Antibody design against a Streptomyces HTH hxlR-type domain-containing protein

Target, an HTH hxlR-type domain-containing protein from Streptomyces, possibly one domain of it: MQRMADRPIAKVLDTLSRRWSIPVIYAVAEGRCRFNDLHRHLEGINHKVLIETVYRLQRDGYLDGPLTAPGGRGRTEAPPYALTGLGWQLWGLIEDIDKWSKEREQYLVRAPAEFDRLAR

Starting antibody Fv, with heavy chain (HC) and light chain (LC) each numbered sequentially: VH: EVQLVESGGGLVQPGGSLRLSCAASGFTVRKLPMHWVRQAPGKGLEWVAYIWAEFNGTSYADSVKGRFTISADTSKNTAYLQMNSLRAEDTAVYYCARVLQEEWGNRSYFDPFAFAYWGQGTLVTVSS VL: DIQMTQSPSSLSASVGDRVTITCRASQSRLYQLAWYQQKPGKAPKLLIYSAESLQSGVPSRFSGSRSGTDFTLTISSLQPEDFATYYCQQGDYRTYTFGQGTKVEIK

The two are predicted to dock like this:
Amino acid sequence: MQRMADRPIAKVLDTLSRRWSIPVIYAVAEGRCRFNDLHRHLEGINHKVLIETVYRLQRDGYLDGPLTAPGGRGRTEAPPYALTGLGWQLWGLIEDIDKWSKEREQYLVRAPAEFDRLAR
Amino acid sequence: EVQLVESGGGLVQPGGSLRLSCAASGFTVRKLPMHWVRQAPGKGLEWVAYIWAEFNGTSYADSVKGRFTISADTSKNTAYLQMNSLRAEDTAVYYCARVLQEEWGNRSYFDPFAFAYWGQGTLVTVSS
Amino acid sequence: DIQMTQSPSSLSASVGDRVTITCRASQSRLYQLAWYQQKPGKAPKLLIYSAESLQSGVPSRFSGSRSGTDFTLTISSLQPEDFATYYCQQGDYRTYTFGQGTKVEIK
């Protein structure tokens, strides 16, 4: 029954469940595209964990970078990290989940509390 | 070189239909988000719809939802805007636009919120 | 839905003036913002993307900045070819919104 573990949904959920994946994706989407900016913005992440998180997001196809600044293309600075097309699709899914969960926050909080109260 | 050419505009009566085309060259329409943006005479810009054919993604402004359908034909490298149940308020110049993506060596920059390339527009007039 | 409040709606300026146009987003969450220039009868032209990044081929007198939900386009020394209408634009995953526009006219 390895089919469930190898299914695309399992791979996406594995990425989303890592502590720093979503925060890094959000920060890059908001324009915090340099390693040191990410490190400063993401309170509590250490340098090694940020390197590993960025590396894994790149390996999984969601993040590209560091981007090389083009000499003759009219740009003097380019972001060192950027979301790929697939990365922007994942960002959209995260936004959908975030919106869905915020709209239903009272139910998400109440259900376990009621269950725990009655399971006595 | 990236080029976008809109066509299909014209005069149509209220309640009528029209299909706009955006013929693209210099890139593959399927791979990048394509947008339609309109501008009524003397007014500002209004986003209408986008398609990201590779990911089967579409979205529409509330003002056109249910009436307009965006699509793409990969074999013709062309995006379309099918406009049904047209209203006087739909009178505008319709632009197609492509998002920013540039290749640097073996890397790329991608920004789906920035419309880097625009066609010259096609006029749709909805009038009795 | 994101709402964009762009100000001023118009301004008069002379060649050489410093011009500042402001766009305020209704939401505190940061989304990438773009600035466009449009001349009469022409399609819009991208100036600034990601709030602060200058598009290829755009003169360095154009700059963008951000403070919270306030975004600013600055033209450091206005040139004759800069008399045009300027729009900010932002999007989230589902929708895209333009500001109302700012017409920059010769004084």
């Amino acid at each position: 029954m390895q089919r469930m573990a190898d299914r695309p949904i399992a791979k996406v959920l594995d990425t989303l469940s890592r502590r720093w994946s979503i925060p890094v994706i959000y920060a890059v989407a908001e324009g915090r595209c340099r390693f040191n900016d990410l490190h400063r913005h993401l309170e509590g992440i250490n340098h090694k964990v940020l390197i590993e998180t960025v590396y894994r997001l790149q390996r999984d196809g969601y993040l590209d970078g560091p981007l090389t600044a083009p000499g003759g293309r009219g740009r003097t600075e380019a972001p060192p990290y950027a979301l790929t097309g697939l990365g922007w699709q994942l960002w959209g899914l995260i936004e959908d989940i975030d919106k869905w969960s915020k709209e239903r926050e009272q139910y998400l909080v109440r259900a376990p509390a009621e269950f725990d109260r009655l399971a006595r | 070189e990236v080029q976008l050419v809109e066509s299909g505009g014209g005069l149509v009566q209220p309640g009528g239909s029209l299909r706009l085309s955006c013929a693209a060259s210099g890139f593959t329409v399927r791979k990048l988000p394509m947008h339609w943006v309109r501008q009524a005479p003397g007014k500002g810009l209004e986003w209408v719809a986008y398609i990201w054919a590779e990911f089967n993604g579409t979205s529409y402004a509330d003002s056109v939802k249910g009436r307009f359908t965006i699509s793409a034909d990969t074999s013709k490298n062309t995006a379309y805007l099918q406009m049904n149940s047209l209203r006087a308020e739909d009178t505008a110049v319709y632009y197609c636009a492509r998002v920013l993506q540039e290749e640097w060596g073996n890397r790329s920059y991608f920004d789906p919120f920035a419309f880097a390339y625009w066609g010259q527009g096609t006029l749709v007039t909805v009038s009795s | 839905d994101i709402q964009m409040t762009q100000s001023p709606s118009s301004l008069s300026a002379s060649v050489g003036d410093r011009v500042t146009i402001t766009c305020r987003a209704s939401q505190s969450r940061l989304y990438q913002l773009a600035w466009y220039q449009q001349k009469p009868g022409k399609a819009p032209k991208l100036l600034i993307y990601s709030a602060e990044s200058l598009q290829s081929g755009v003169p360095s007198r154009f700059s963008g900045s951000r403070s919270g939900t306030d975004f600013t386009l600055t033209i450091s020394s206005l040139q004759p070819e800069d008399f045009a209408t300027y729009y900010c634009q932002q999007g989230d995953y589902r929708t895209y919104t333009f500001g109302q526009g700012t017409k920059v006219e010769i004084k």

The structures here were predicted and every statement about binding was inferred from them, with nothing measured.

Round 1 put asparagine in place of LC Asp92, in CDR-L3, and was predicted to be neutral. Both side chains only grazed target Trp91, so the charge apparently mattered little in this setting. LC Arg29 gained contact with target Tyr26 and LC Arg66 a hydrogen bond to the target Glu30 backbone, but the starting sequence remained the working design.

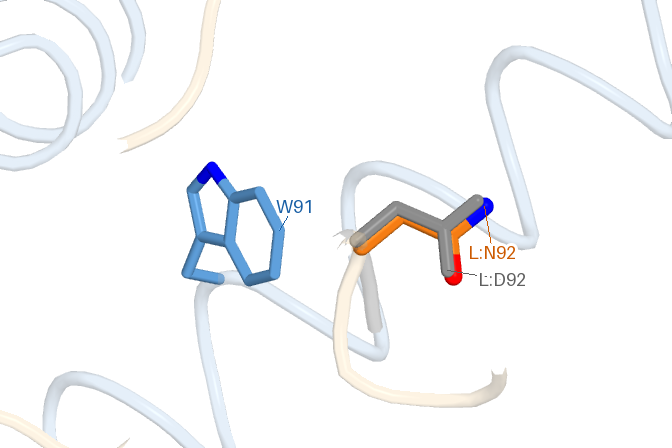
Asparagine in place of LC Asp92 beside target Trp91, with the old side chain gray, the new one orange and target residues blue. The close-ups each come from a single predicted structure, whose polar contacts are dashed; some don't hold up in repeat predictions, and the text doesn't count them.

Round 2 combined serine in place of HC Gly57, in CDR-H2, with methionine in place of HC Pro112, in CDR-H3. Computed binding went up, and both changes were kept. The serine brushed target Gln89, where glycine had made no lasting contact. Methionine lay against target Trp88 as proline had, while LC Gln32 lost that contact. A flexible, nonpolar side chain may fit the indole ring better, but neither change was tested alone.

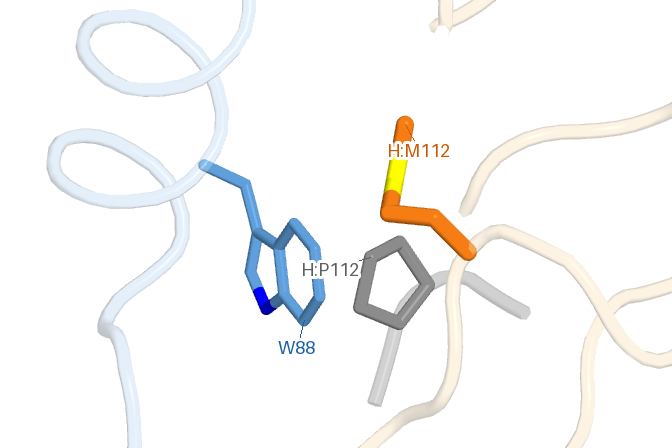
Methionine in place of HC Pro112, with target Trp88.

Round 3 tried arginine in place of HC Trp104, in CDR-H3, and proline in place of LC Tyr31, in CDR-L1. The variant was predicted to bind more weakly and was dropped. Tryptophan had rested on target Pro79 and Pro80, which arginine hardly reached, and proline rings generally pair well with an aromatic face. The new LC proline added target Ala29 to the existing Glu30 contact. The pose also moved: HC Arg107 gained a salt bridge to target Asp64, but HC Trp52 and Phe110 left target Trp88.

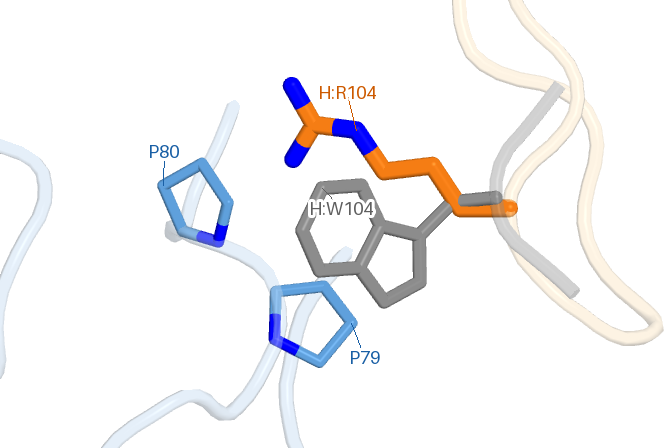
Arginine in place of HC Trp104 near target Pro79 and Pro80, with the earlier binder overlaid on the new pose.

In round 4, alanine in place of LC Tyr93, in CDR-L3, was predicted to be beneficial and entered the working design. Alanine kept the contacts with target Trp91 and Gly92 and added Glu95. LC Arg29 traded its salt bridge to target Asp98 for one to Glu30, and LC Tyr31 reached target Tyr26 and Ala29. The smaller side chain probably let the light chain settle more closely against the helix.

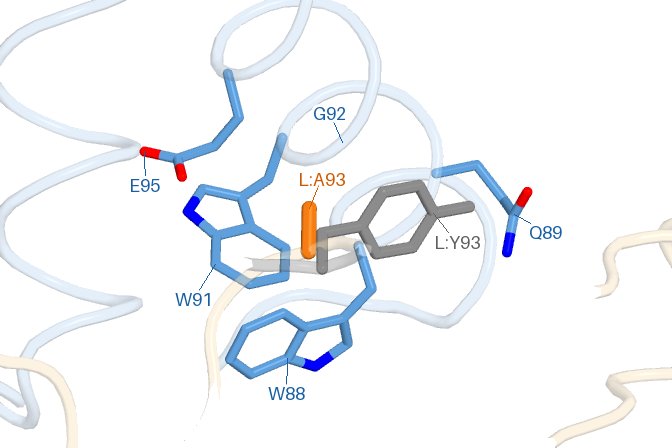
Alanine in place of LC Tyr93, with target Trp88, Gln89, Trp91, Gly92 and Glu95.

Round 5 paired tyrosine in place of HC Phe110, in CDR-H3, with asparagine in place of LC Asp92. This design was predicted to bind more tightly, and both changes were carried forward. Tyrosine met target Trp88 more lightly than phenylalanine had. The aspartate had by now formed a salt bridge with target Lys99 but also sat near the like charge of Glu95, and asparagine removed both interactions. Relief of that repulsion could explain why a change that was neutral in round 1 might help here, though the tyrosine could also be responsible.

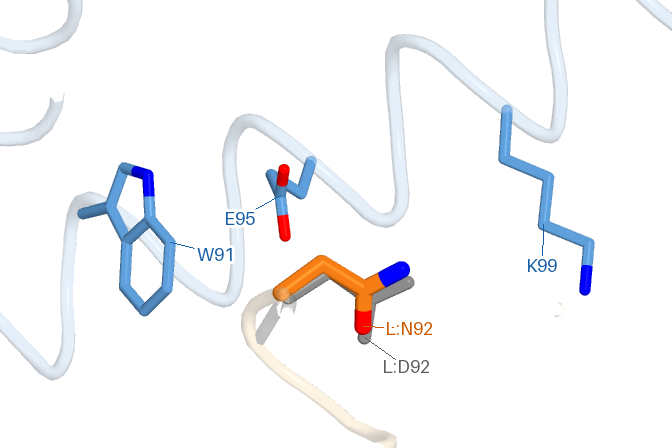
Asparagine in place of LC Asp92, with target Trp91, Glu95 and Lys99.

Round 6 introduced histidine in place of HC Ser57 and tyrosine in place of LC Leu30, in CDR-L1. Computed binding fell sharply, and the pair was rejected. The serine had only skimmed target Gln89, and the leucine target Glu30, yet the variant could not be placed reliably on the target. The larger rings may have crowded the interface, but such faint contacts do not explain the loss.

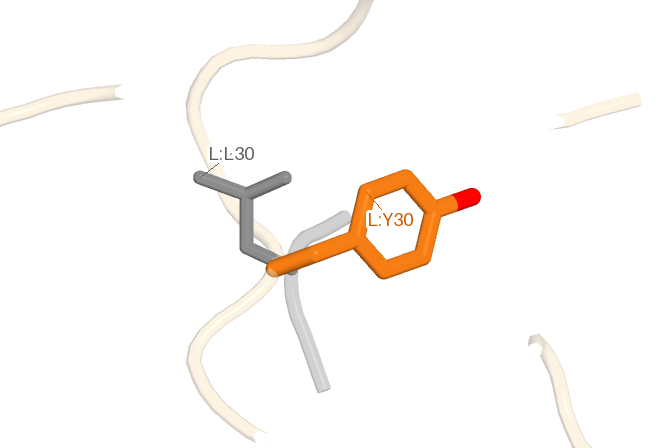
Tyrosine in place of LC Leu30, overlaid on the earlier design's pose, with no target residue near enough to draw.

Round 7 placed valine at LC Ala93 and phenylalanine at LC Arg94, both in CDR-L3. The pair was predicted to be deleterious and was set aside. Alanine had fitted against target Trp91 and Glu95, with a backbone hydrogen bond to Glu95, whereas valine retained only a glancing contact with Trp91. Phenylalanine still met target Gly92 but could not replace the arginine's salt bridge to Asp96. Either the branched side chain or the lost charge could account for the result.

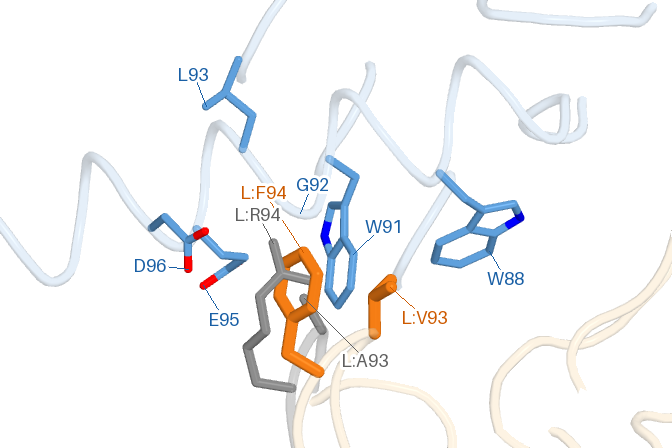
Valine in place of LC Ala93 and phenylalanine in place of LC Arg94, with target Trp91, Gly92, Glu95, Asp96 and neighbors.

With aspartate in place of HC Trp104 and asparagine in place of LC Tyr31 in round 8, computed binding went down, and neither change was kept. Tryptophan had covered target Ala78, Pro79 and Pro80, a nonpolar stretch where aspartate found no stable contact. Tyrosine had spanned target Ala29, Glu30, Trp91 and Glu95, hydrogen bonding to Trp91 and Glu95, while asparagine just reached Glu30. The pose shifted, probably because the short polar side chains could not fill the space of the rings.

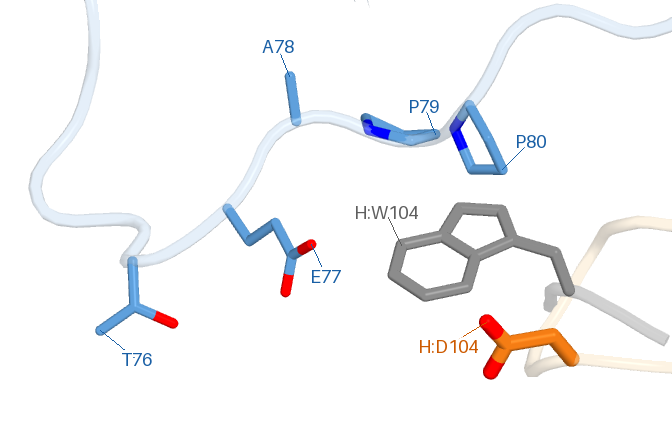
Aspartate in place of HC Trp104, with the target loop from Thr76 to Pro80.

Round 9 used phenylalanine in place of HC Trp104 and tyrosine in place of LC Ala93. The variant was predicted to bind much more weakly and was discarded. The smaller HC ring held target Pro80 but lost Ala78 and Pro79. The restored LC tyrosine touched target Trp91 and Gly92 but gave up Glu95, and LC Arg29 moved from target Glu30 back to Asp98, near the like charge of Lys102. This largely undid the rearrangement of round 4, so the phenylalanine cannot be assigned the whole loss.

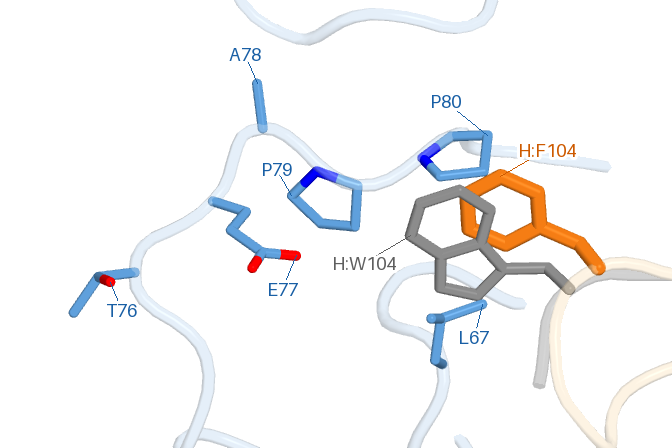
Phenylalanine in place of HC Trp104, with target Leu67 and Thr76 to Pro80.

Round 10 tested lysine in place of LC Leu30 with tyrosine in place of LC Arg94. Computed binding dropped steeply, and the working design stood. Lysine stayed as marginal to target Glu30 as leucine had been, forming no salt bridge. Tyrosine contacted and hydrogen bonded to target Asp96, but the ion pair and the Gly92 contact were gone. LC Tyr31 also lost its hydrogen bond to target Trp91. A neutral donor may be a poor substitute for arginine here.

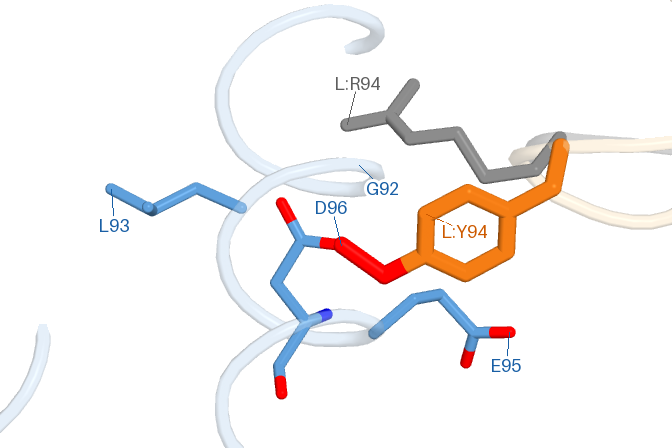
Tyrosine in place of LC Arg94, with target Gly92, Leu93, Glu95 and Asp96.

Round 11 brought leucine in place of HC Phe113, in CDR-H3, and histidine in place of LC Arg94. Together they were predicted to be strongly deleterious and were not retained. Phenylalanine had lain against target Trp88 and Trp91, while leucine merely grazed Trp91. Histidine, mostly uncharged at neutral pH, offered target Asp96 a hydrogen bond but no salt bridge. The pose moved, and LC Tyr31 again lost its hydrogen bond to target Trp91. Lost aromatic packing and lost charge may both have contributed.

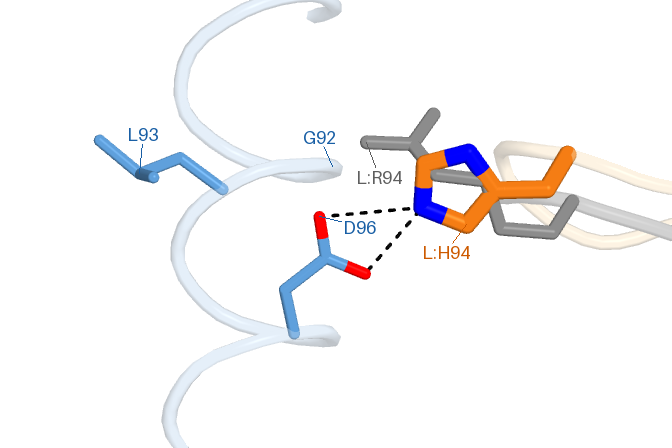
Histidine in place of LC Arg94, with target Gly92, Leu93 and Asp96.

In round 12, lysine in place of LC Tyr31 and tryptophan in place of LC Gln32, in CDR-L1, lowered computed binding and were dropped. Of the tyrosine's partners, lysine kept only target Glu30, and it came near the like charge of target Arg32. Tryptophan exchanged the glutamine's contact with target Gly31 for Ala29, Glu30 and Trp91, including a hydrogen bond to the Ala29 backbone. It thus covered some of the vacated surface, but evidently did not make up for the other losses.

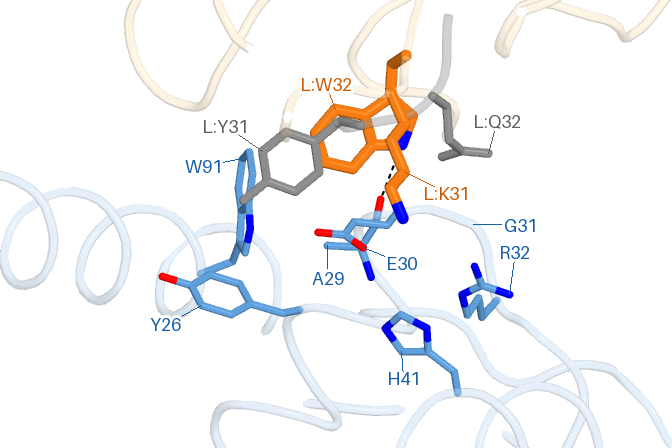
Lysine in place of LC Tyr31 and tryptophan in place of LC Gln32, with target Ala29, Glu30, Gly31, Arg32, Trp91 and neighbors.

Round 13 put isoleucine in place of LC Arg29, in CDR-L1. This variant was predicted to bind far more weakly and was rejected. Arginine had lain along target Tyr26 and Glu30 and formed a salt bridge with Glu30. With isoleucine, no dependable binding arrangement emerged. Since the change was made alone, it points directly to this position, probably to arginine's reach and positive charge.

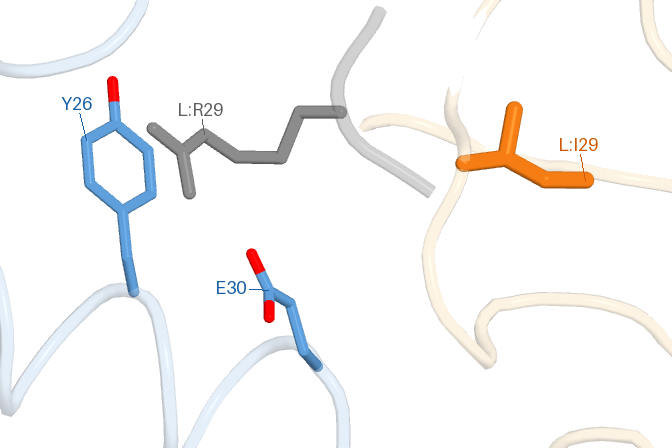
Isoleucine in place of LC Arg29, overlaid on the earlier design's pose, with target Tyr26 and Glu30.

Round 14 tried asparagine in place of both HC Trp52, in CDR-H2, and LC Gln32. Computed binding went down steeply, and the changes were discarded. Tryptophan had covered target Gly85 and Trp88, and glutamine had touched target Gly31, but the variant's placement was too uncertain to assign contacts. Glycine leaves a helix surface open to a flat ring, so losing the tryptophan is the likelier cause, though it was not isolated.

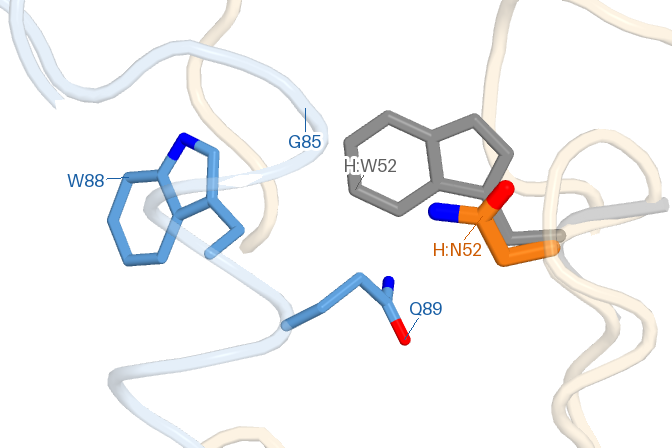
Asparagine in place of HC Trp52, overlaid on the earlier design's pose, with target Gly85, Trp88 and Gln89.

Round 15 combined leucine in place of HC Phe55, in CDR-H2, with phenylalanine in place of HC Tyr110. The predicted effect was strongly deleterious, so neither was adopted. HC Phe55 had sat on target Gly85, Leu86 and Gln89, and HC Tyr110 at the edge of target Trp88. The variant yielded no trustworthy pose. Earlier working designs had docked with HC Phe110, which casts suspicion on the leucine without proving it responsible.

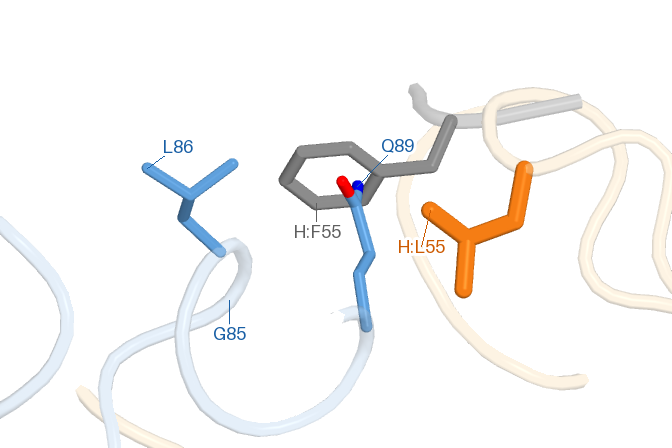
Leucine in place of HC Phe55, with target Gly85, Leu86 and Gln89.

Round 16 put serine in place of LC Glu52, in CDR-L2, and computed binding stayed about level. Neither residue made persistent contact with the target, which fits the lack of effect. The glutamate was retained.

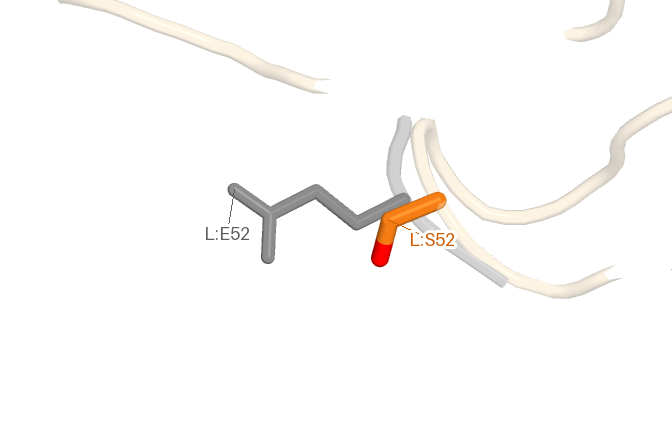
Serine in place of LC Glu52, with no target residue near enough to draw.

The best design was the one from round 5, carrying HC Ser57, Tyr110 and Met112 and LC Asn92 and Ala93. It was predicted to bind far more tightly than the start, with moderate confidence in the modelled interface.

Final sequence: VH: EVQLVESGGGLVQPGGSLRLSCAASGFTVRKLPMHWVRQAPGKGLEWVAYIWAEFNSTSYADSVKGRFTISADTSKNTAYLQMNSLRAEDTAVYYCARVLQEEWGNRSYYDMFAFAYWGQGTLVTVSS VL: DIQMTQSPSSLSASVGDRVTITCRASQSRLYQLAWYQQKPGKAPKLLIYSAESLQSGVPSRFSGSRSGTDFTLTISSLQPEDFATYYCQQGNARTYTFGQGTKVEIK

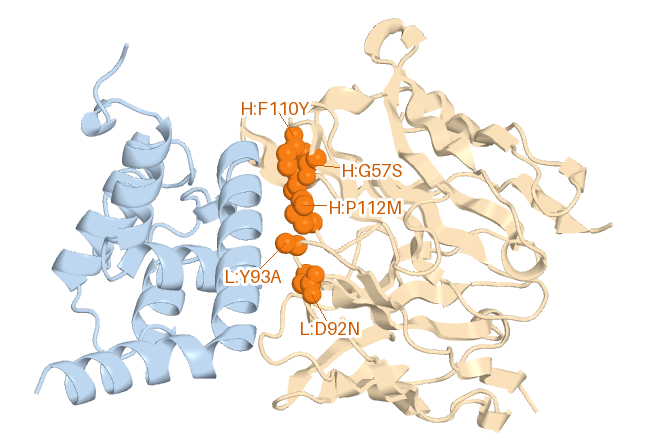
The final complex, with the target pale blue, the binder pale orange and side chains that differ from the start as orange spheres.

The predictions favored aromatic and nonpolar cover over the target helix from Gly85 to Trp91, supplied by HC Trp52, Phe55, Met112 and Phe113. They also favored the large ring of HC Trp104 on target Ala78 to Pro80, where HC Arg107 and Tyr109 made neighboring contacts that were never varied. On the light chain, they favored arginine at LC 29 for target Glu30 and at LC 94 for target Asp96, tyrosine at LC 31 to span target Ala29, Glu30, Trp91 and Glu95, and a small residue at LC 93. A neutral residue at LC 92, near target Glu95, was at least tolerated.

The predictions argued against shrinking those aromatic side chains or making them charged, removing either LC arginine, and adding bulk at LC 93. Hydrogen bonds to target Asp96 did not rescue variants lacking its salt bridge. The evidence was firmest for LC Arg29 and Ala93, each examined by a single change, while the other preferences rested on paired changes and remained less certain.